# Side-chain replacements in a nanobody designed against Halomicrobium peroxiredoxin

The target was a peroxiredoxin from Halomicrobium.

Target sequence: MNKRRVGRNESIAFTLPDASVGGEECRSETLAREHERVLVVLLRSHYCPLSREIVQSLRDEYGAFASRSTAVVAVLPDTVERGAVWQRRYELPFSVLADPGESSDDDETASGSPSFGTFEPYARYLQSLPGGALFRTDGDELRLIETVGSDGRQSFPEVEALLSEIESHDRSETRQRAGPRADTYGHH

Starting nanobody, numbered sequentially: QVQLQESGGGLVQAGGSLRLSCAASGSISRIFAMGWYRQAPGKEREQVAGIYPGGATTYADSVKGRFTISRDNDTVYLQMNSLKPEDTAVYYCAAAVGPGPHGRPRQIYWGQGTQVTVSS

All structures and outcomes described here came from computation, and no affinity was measured.

## T58Q and P101Y

Combining T58Q in CDR2 with P101Y in CDR3 was predicted to be highly damaging. In the starting design, which served as the template, binder T58 rested against target S67, while binder P101 only grazed target V21 and E24. The candidate could not be placed reliably, so the cause was unresolved and the template was kept.

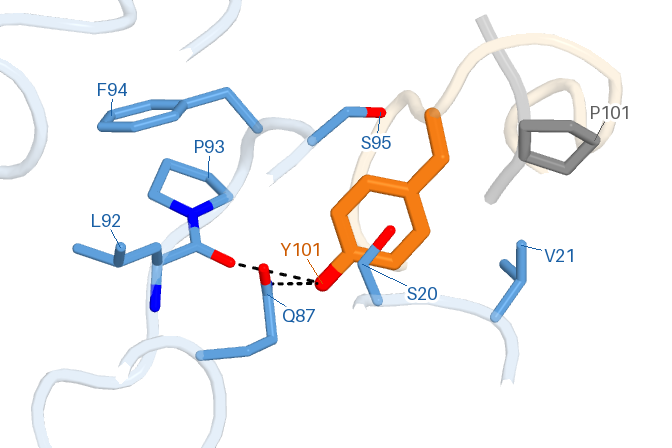
Binder P101Y near target V21, Q87 and P93, with the old side chain gray, the new one orange and target residues blue. These views use one predicted model apiece and draw its polar contacts as dashes; the text follows the consensus of the predictions, so the two can differ.

## T58S and H102E

With T58S and H102E, computed binding went down, and no dependable binding mode emerged. Serine lacked the methyl group of binder T58 beside target S67. In CDR3, H102 had lain against target C26, R27, T30 and L31 and hydrogen-bonded to the R27 backbone. Glutamate may have been a poor substitute for that ring, particularly near the acidic target E34.

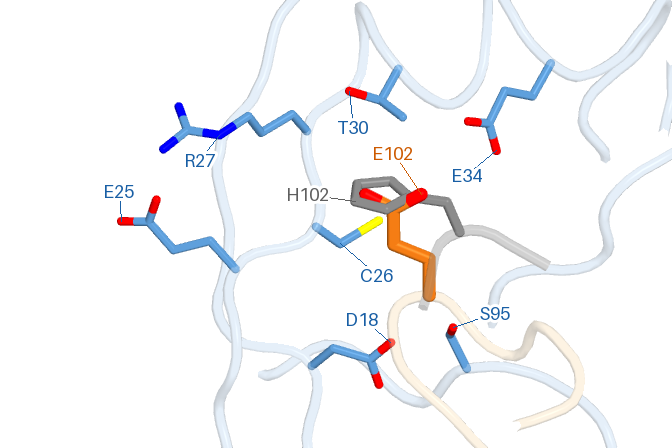
Binder H102E, overlaid on the template's pose, near target C26, R27, T30 and E34.

## P101K and I108Q

The CDR3 pair P101K and I108Q was far inferior by the score and left the placement uncertain. Binder P101 had made only marginal contact and I108 none that persisted, so lost contacts did not explain the result. The proline may have helped to shape the loop.

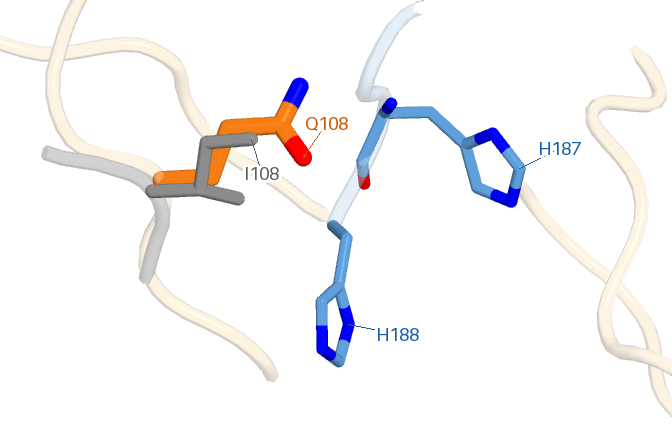
Binder I108Q, overlaid on the template's pose, near target H187 and H188.

## Y52P and R104Q

Computed binding fell sharply with Y52P and R104Q, and no credible complex was obtained. Binder Y52 in CDR2 had covered target G63, and binder R104 in CDR3 had formed a salt bridge with target E34. Glutamine could not preserve that charge pair, and proline may have distorted CDR2. Either could have been responsible.

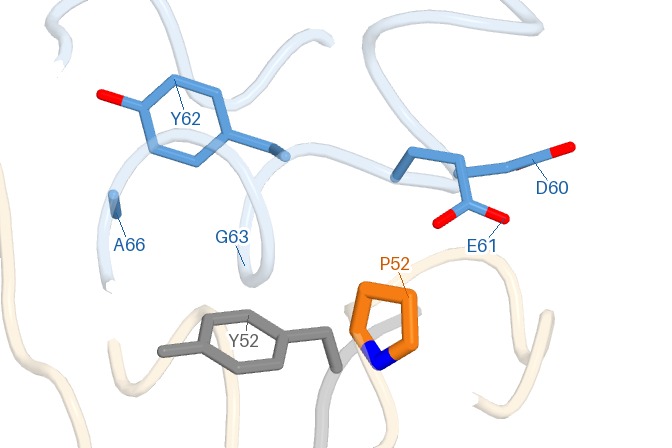
Binder Y52P beside target D60, E61, Y62 and G63.

## P53I and A56S

The CDR2 replacements P53I and A56S were predicted to be advantageous. Binder P53 had only brushed R59 and D60 on a target helix, whereas isoleucine settled against both. Binder S56 kept the alanine's contact with target G63 and added a hydrogen bond to the target A64 backbone. Fuller packing and the new hydroxyl may both have helped. The binder shifted its position, and this candidate became the template.

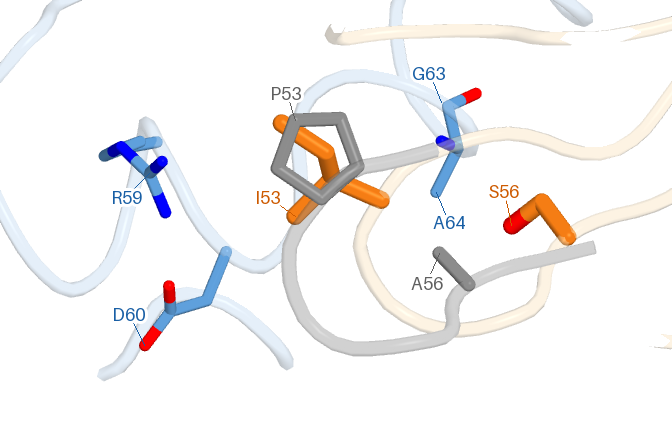
Binder P53I and A56S alongside target R59, D60, G63 and A64.

## S29N and Y52D

Introducing S29N and Y52D lowered computed binding greatly, leaving no trustworthy placement. In the template, binder S29 in CDR1 hydrogen-bonded to target E91, and binder Y52 lay against target G63 and A66. Aspartate brought a negative charge toward the helix bearing target D60 and E61, so repulsion was one plausible cause.

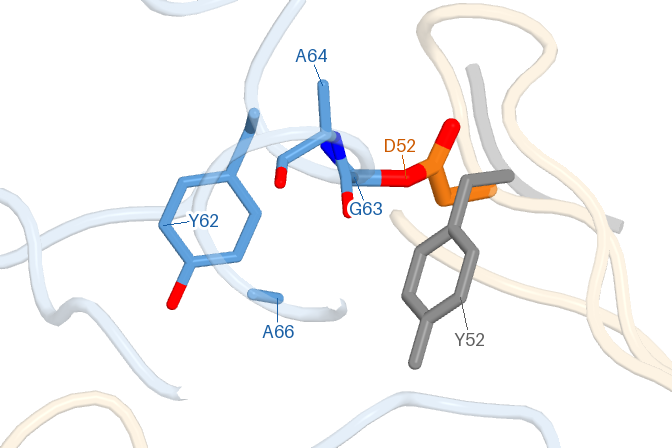
Binder Y52D near target Y62, G63, A64 and A66.

## G54H and P99E

The candidate carrying G54H and P99E was markedly inferior by the score, and its orientation was uncertain. Binder G54 in CDR2 had lightly touched target D60, perhaps with little room for a side chain. Binder P99 in CDR3 had nestled among target S20, Q87, P93 and F94, a partly nonpolar patch that probably disfavored a charge.

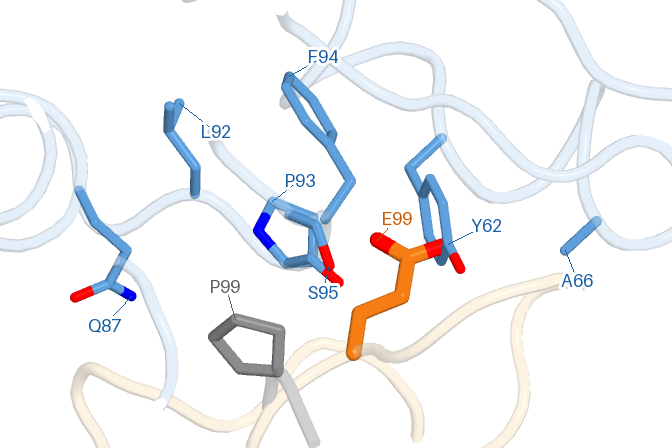
Binder P99E, overlaid on the template's pose, near target Q87, L92, P93 and F94.

## S56A and H102F

Together, S56A and H102F were predicted to be severely damaging, and the model found no reliable arrangement. Alanine removed the hydroxyl through which binder S56 had bonded to the target A64 backbone. Phenylalanine kept a ring at binder position 102 but could not reproduce the histidine's hydrogen bond to the target R27 backbone. Both polar groups may have mattered.

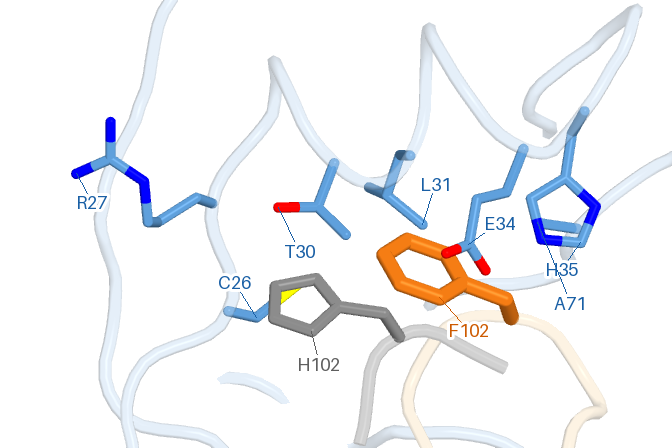
Binder H102F among target C26, R27, T30 and L31.

## S29E and P99N

Computed binding dropped steeply with S29E and P99N. Binder E29 held no lasting contact where serine had bonded to target E91, consistent with repulsion between glutamates. Binder N99 still touched target S20 and hydrogen-bonded to target Q87 and the P93 backbone, but gave up the proline's packing against target Q87, P93 and F94.

The binder also moved. Its I53 reached target P93, and its S56 bonded to the backbone of target G63 instead of A64. Binder F32 left target Y62, and binder R106 lost a hydrogen bond to the target S20 backbone. The new contacts evidently did not compensate.

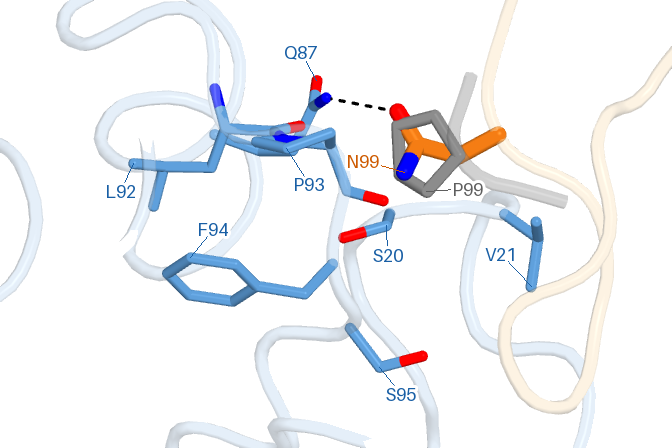
Binder P99N near target S20, Q87, P93 and F94.

## T58P and H102Y

The pairing of T58P with H102Y was superior by the score and became the template. Binder Y102 lay against target C26, R27, T30 and L31, retained the hydrogen bonds to target R27 and H35, and added one to the target E25 backbone. Binder P58 lost the threonine's contact with target S67. As the binder shifted, its Y52 gained contact with target Y62 and its R106 released target S20. The gain could not be assigned to either replacement alone.

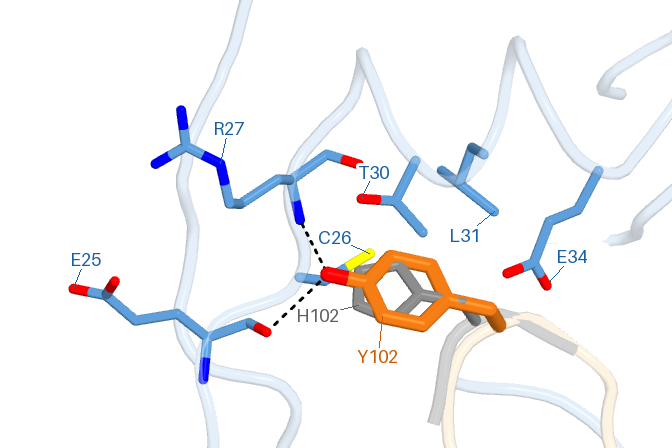
Binder H102Y beside target E25, C26, R27, T30 and L31.

## G98F and Y102E

A large fall in computed binding followed G98F and Y102E, with no convincing complex. Binder G98 in CDR3 had skimmed target Q87, and phenylalanine may have crowded the loop. Glutamate removed the ring that had rested on target C26, R27, T30 and L31. As with H102E, an acid at binder position 102 accompanied a decline, although neither candidate isolated it.

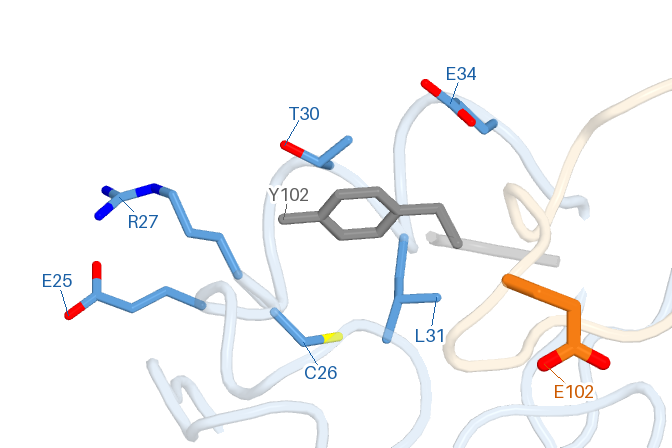
Binder Y102E, overlaid on the template's pose, near target E25, R27, L31 and E34.

## Y52S and P58T

The combination of Y52S and P58T was predicted to be strongly advantageous. Binder Y52 had leaned on target Y62 and G63, whereas serine fitted against target E61 and hydrogen-bonded to it and to the D60 backbone. The restored binder T58 regained target S67 and formed a hydrogen bond to target R68.

Binder I53 made a backbone-to-backbone hydrogen bond with target D60, and binder F32 reached target G63. Binder I53, S56 and P99 lost packing with target R59, G63 and F94, respectively. A small, neutral hydroxyl at binder position 52 may have let CDR2 seat closely on the acidic helix, an advantage that proline and aspartate would not have offered. This candidate became the template.

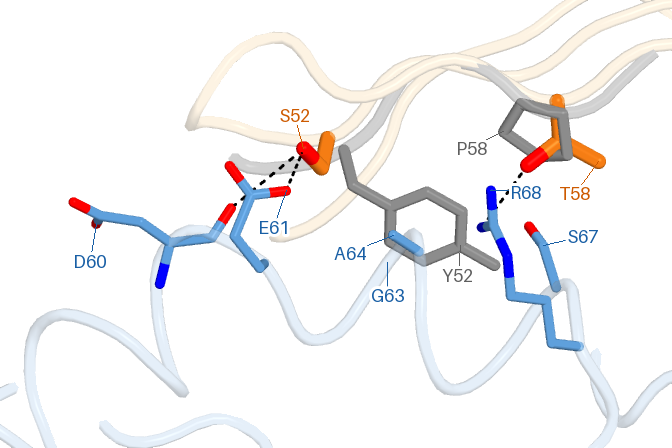
Binder Y52S and P58T near target D60, E61, S67 and R68, with the earlier binder overlaid on the new pose.

## Y102H and I108T

The replacements Y102H and I108T were predicted to be tolerated, with essentially no change. Binder H102 kept the tyrosine's contacts except for the hydrogen bond to the target E25 backbone, suggesting that this bond was dispensable. Neither isoleucine nor threonine at binder position 108 engaged the target consistently. The template was retained.

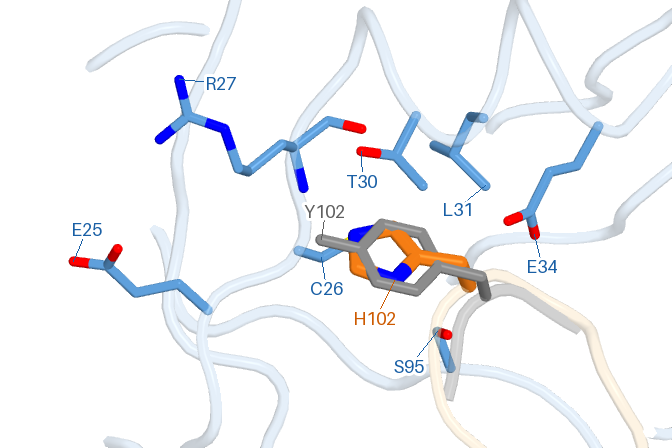
Binder Y102H beside target E25, C26, R27, T30 and L31.

## G54F and P99F

With G54F and P99F, the candidate was greatly inferior by the score and could not be positioned with confidence. The backbone of binder G54 had hydrogen-bonded to that of target D60, and binder P99 had fitted against target S20, Q87 and P93. Bulky rings may have disrupted either close approach.

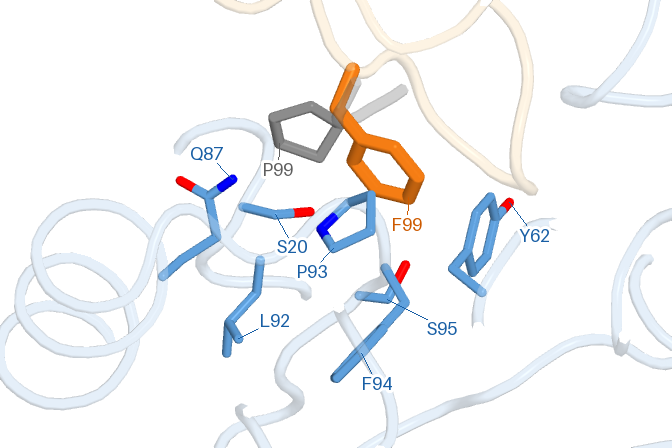
Binder P99F near target S20, Y62, Q87 and P93.

## I53S and S56N

Computed binding went down with I53S and S56N. Binder S53 preserved the packing and backbone hydrogen bond with target D60. Binder N56 exchanged the serine's bond to target E61 for contact with target A64 and a bond to target R68. Meanwhile, binder S52 lost its bond to the target D60 backbone, and binder T58 its bond to target R68. The longer asparagine may have disturbed this network, although I53S could also have contributed.

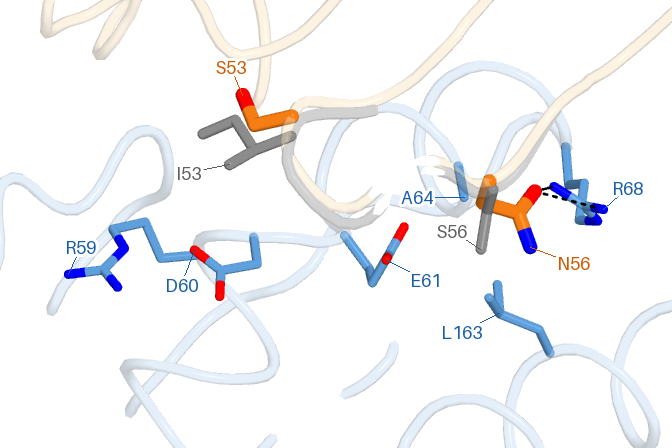
Binder I53S and S56N near target D60, E61, A64 and R68.

## Final design and preferences of the target

The best design was the template obtained with Y52S and P58T. It differed from the start by Y52S, P53I, A56S and H102Y, was far superior by the score, and had a confidently predicted interface.

Final sequence: QVQLQESGGGLVQAGGSLRLSCAASGSISRIFAMGWYRQAPGKEREQVAGISIGGSTTYADSVKGRFTISRDNDTVYLQMNSLKPEDTAVYYCAAAVGPGPYGRPRQIYWGQGTQVTVSS

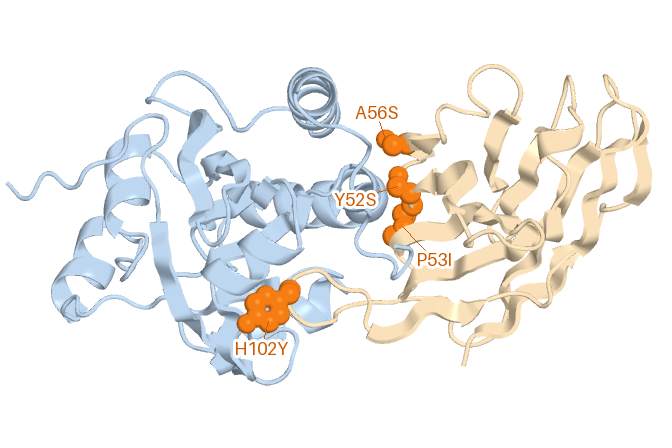
The final complex, with the target pale blue, the binder pale orange and side chains differing from the start shown as orange spheres.

Because replacements came in pairs, preferences at single positions remained inferences. In CDR2, the predictions favored small hydroxyl-bearing residues along the target helix: S52 and S56 at target E61, and T58 at target S67 and R68. Between them, binder I53 and G54 offered backbone hydrogen bonds to target D60.

In CDR3, the predictions favored compact P99 against target S20, Q87 and P93, and a hydrogen-bonding ring, tyrosine or histidine, at position 102 against target C26, R27, T30 and L31. Binder P101 touched target V21, and the positively charged binder R104 paired with target E34. In CDR1, F32 supplied aromatic packing against target Y62, G63, P93 and Y185, although it was never varied.

The predictions disfavored candidates with acids at binder positions 29, 52, 99 or 102, bulky rings in place of G54 or G98, or loss of P99, P101 or the charge of R104.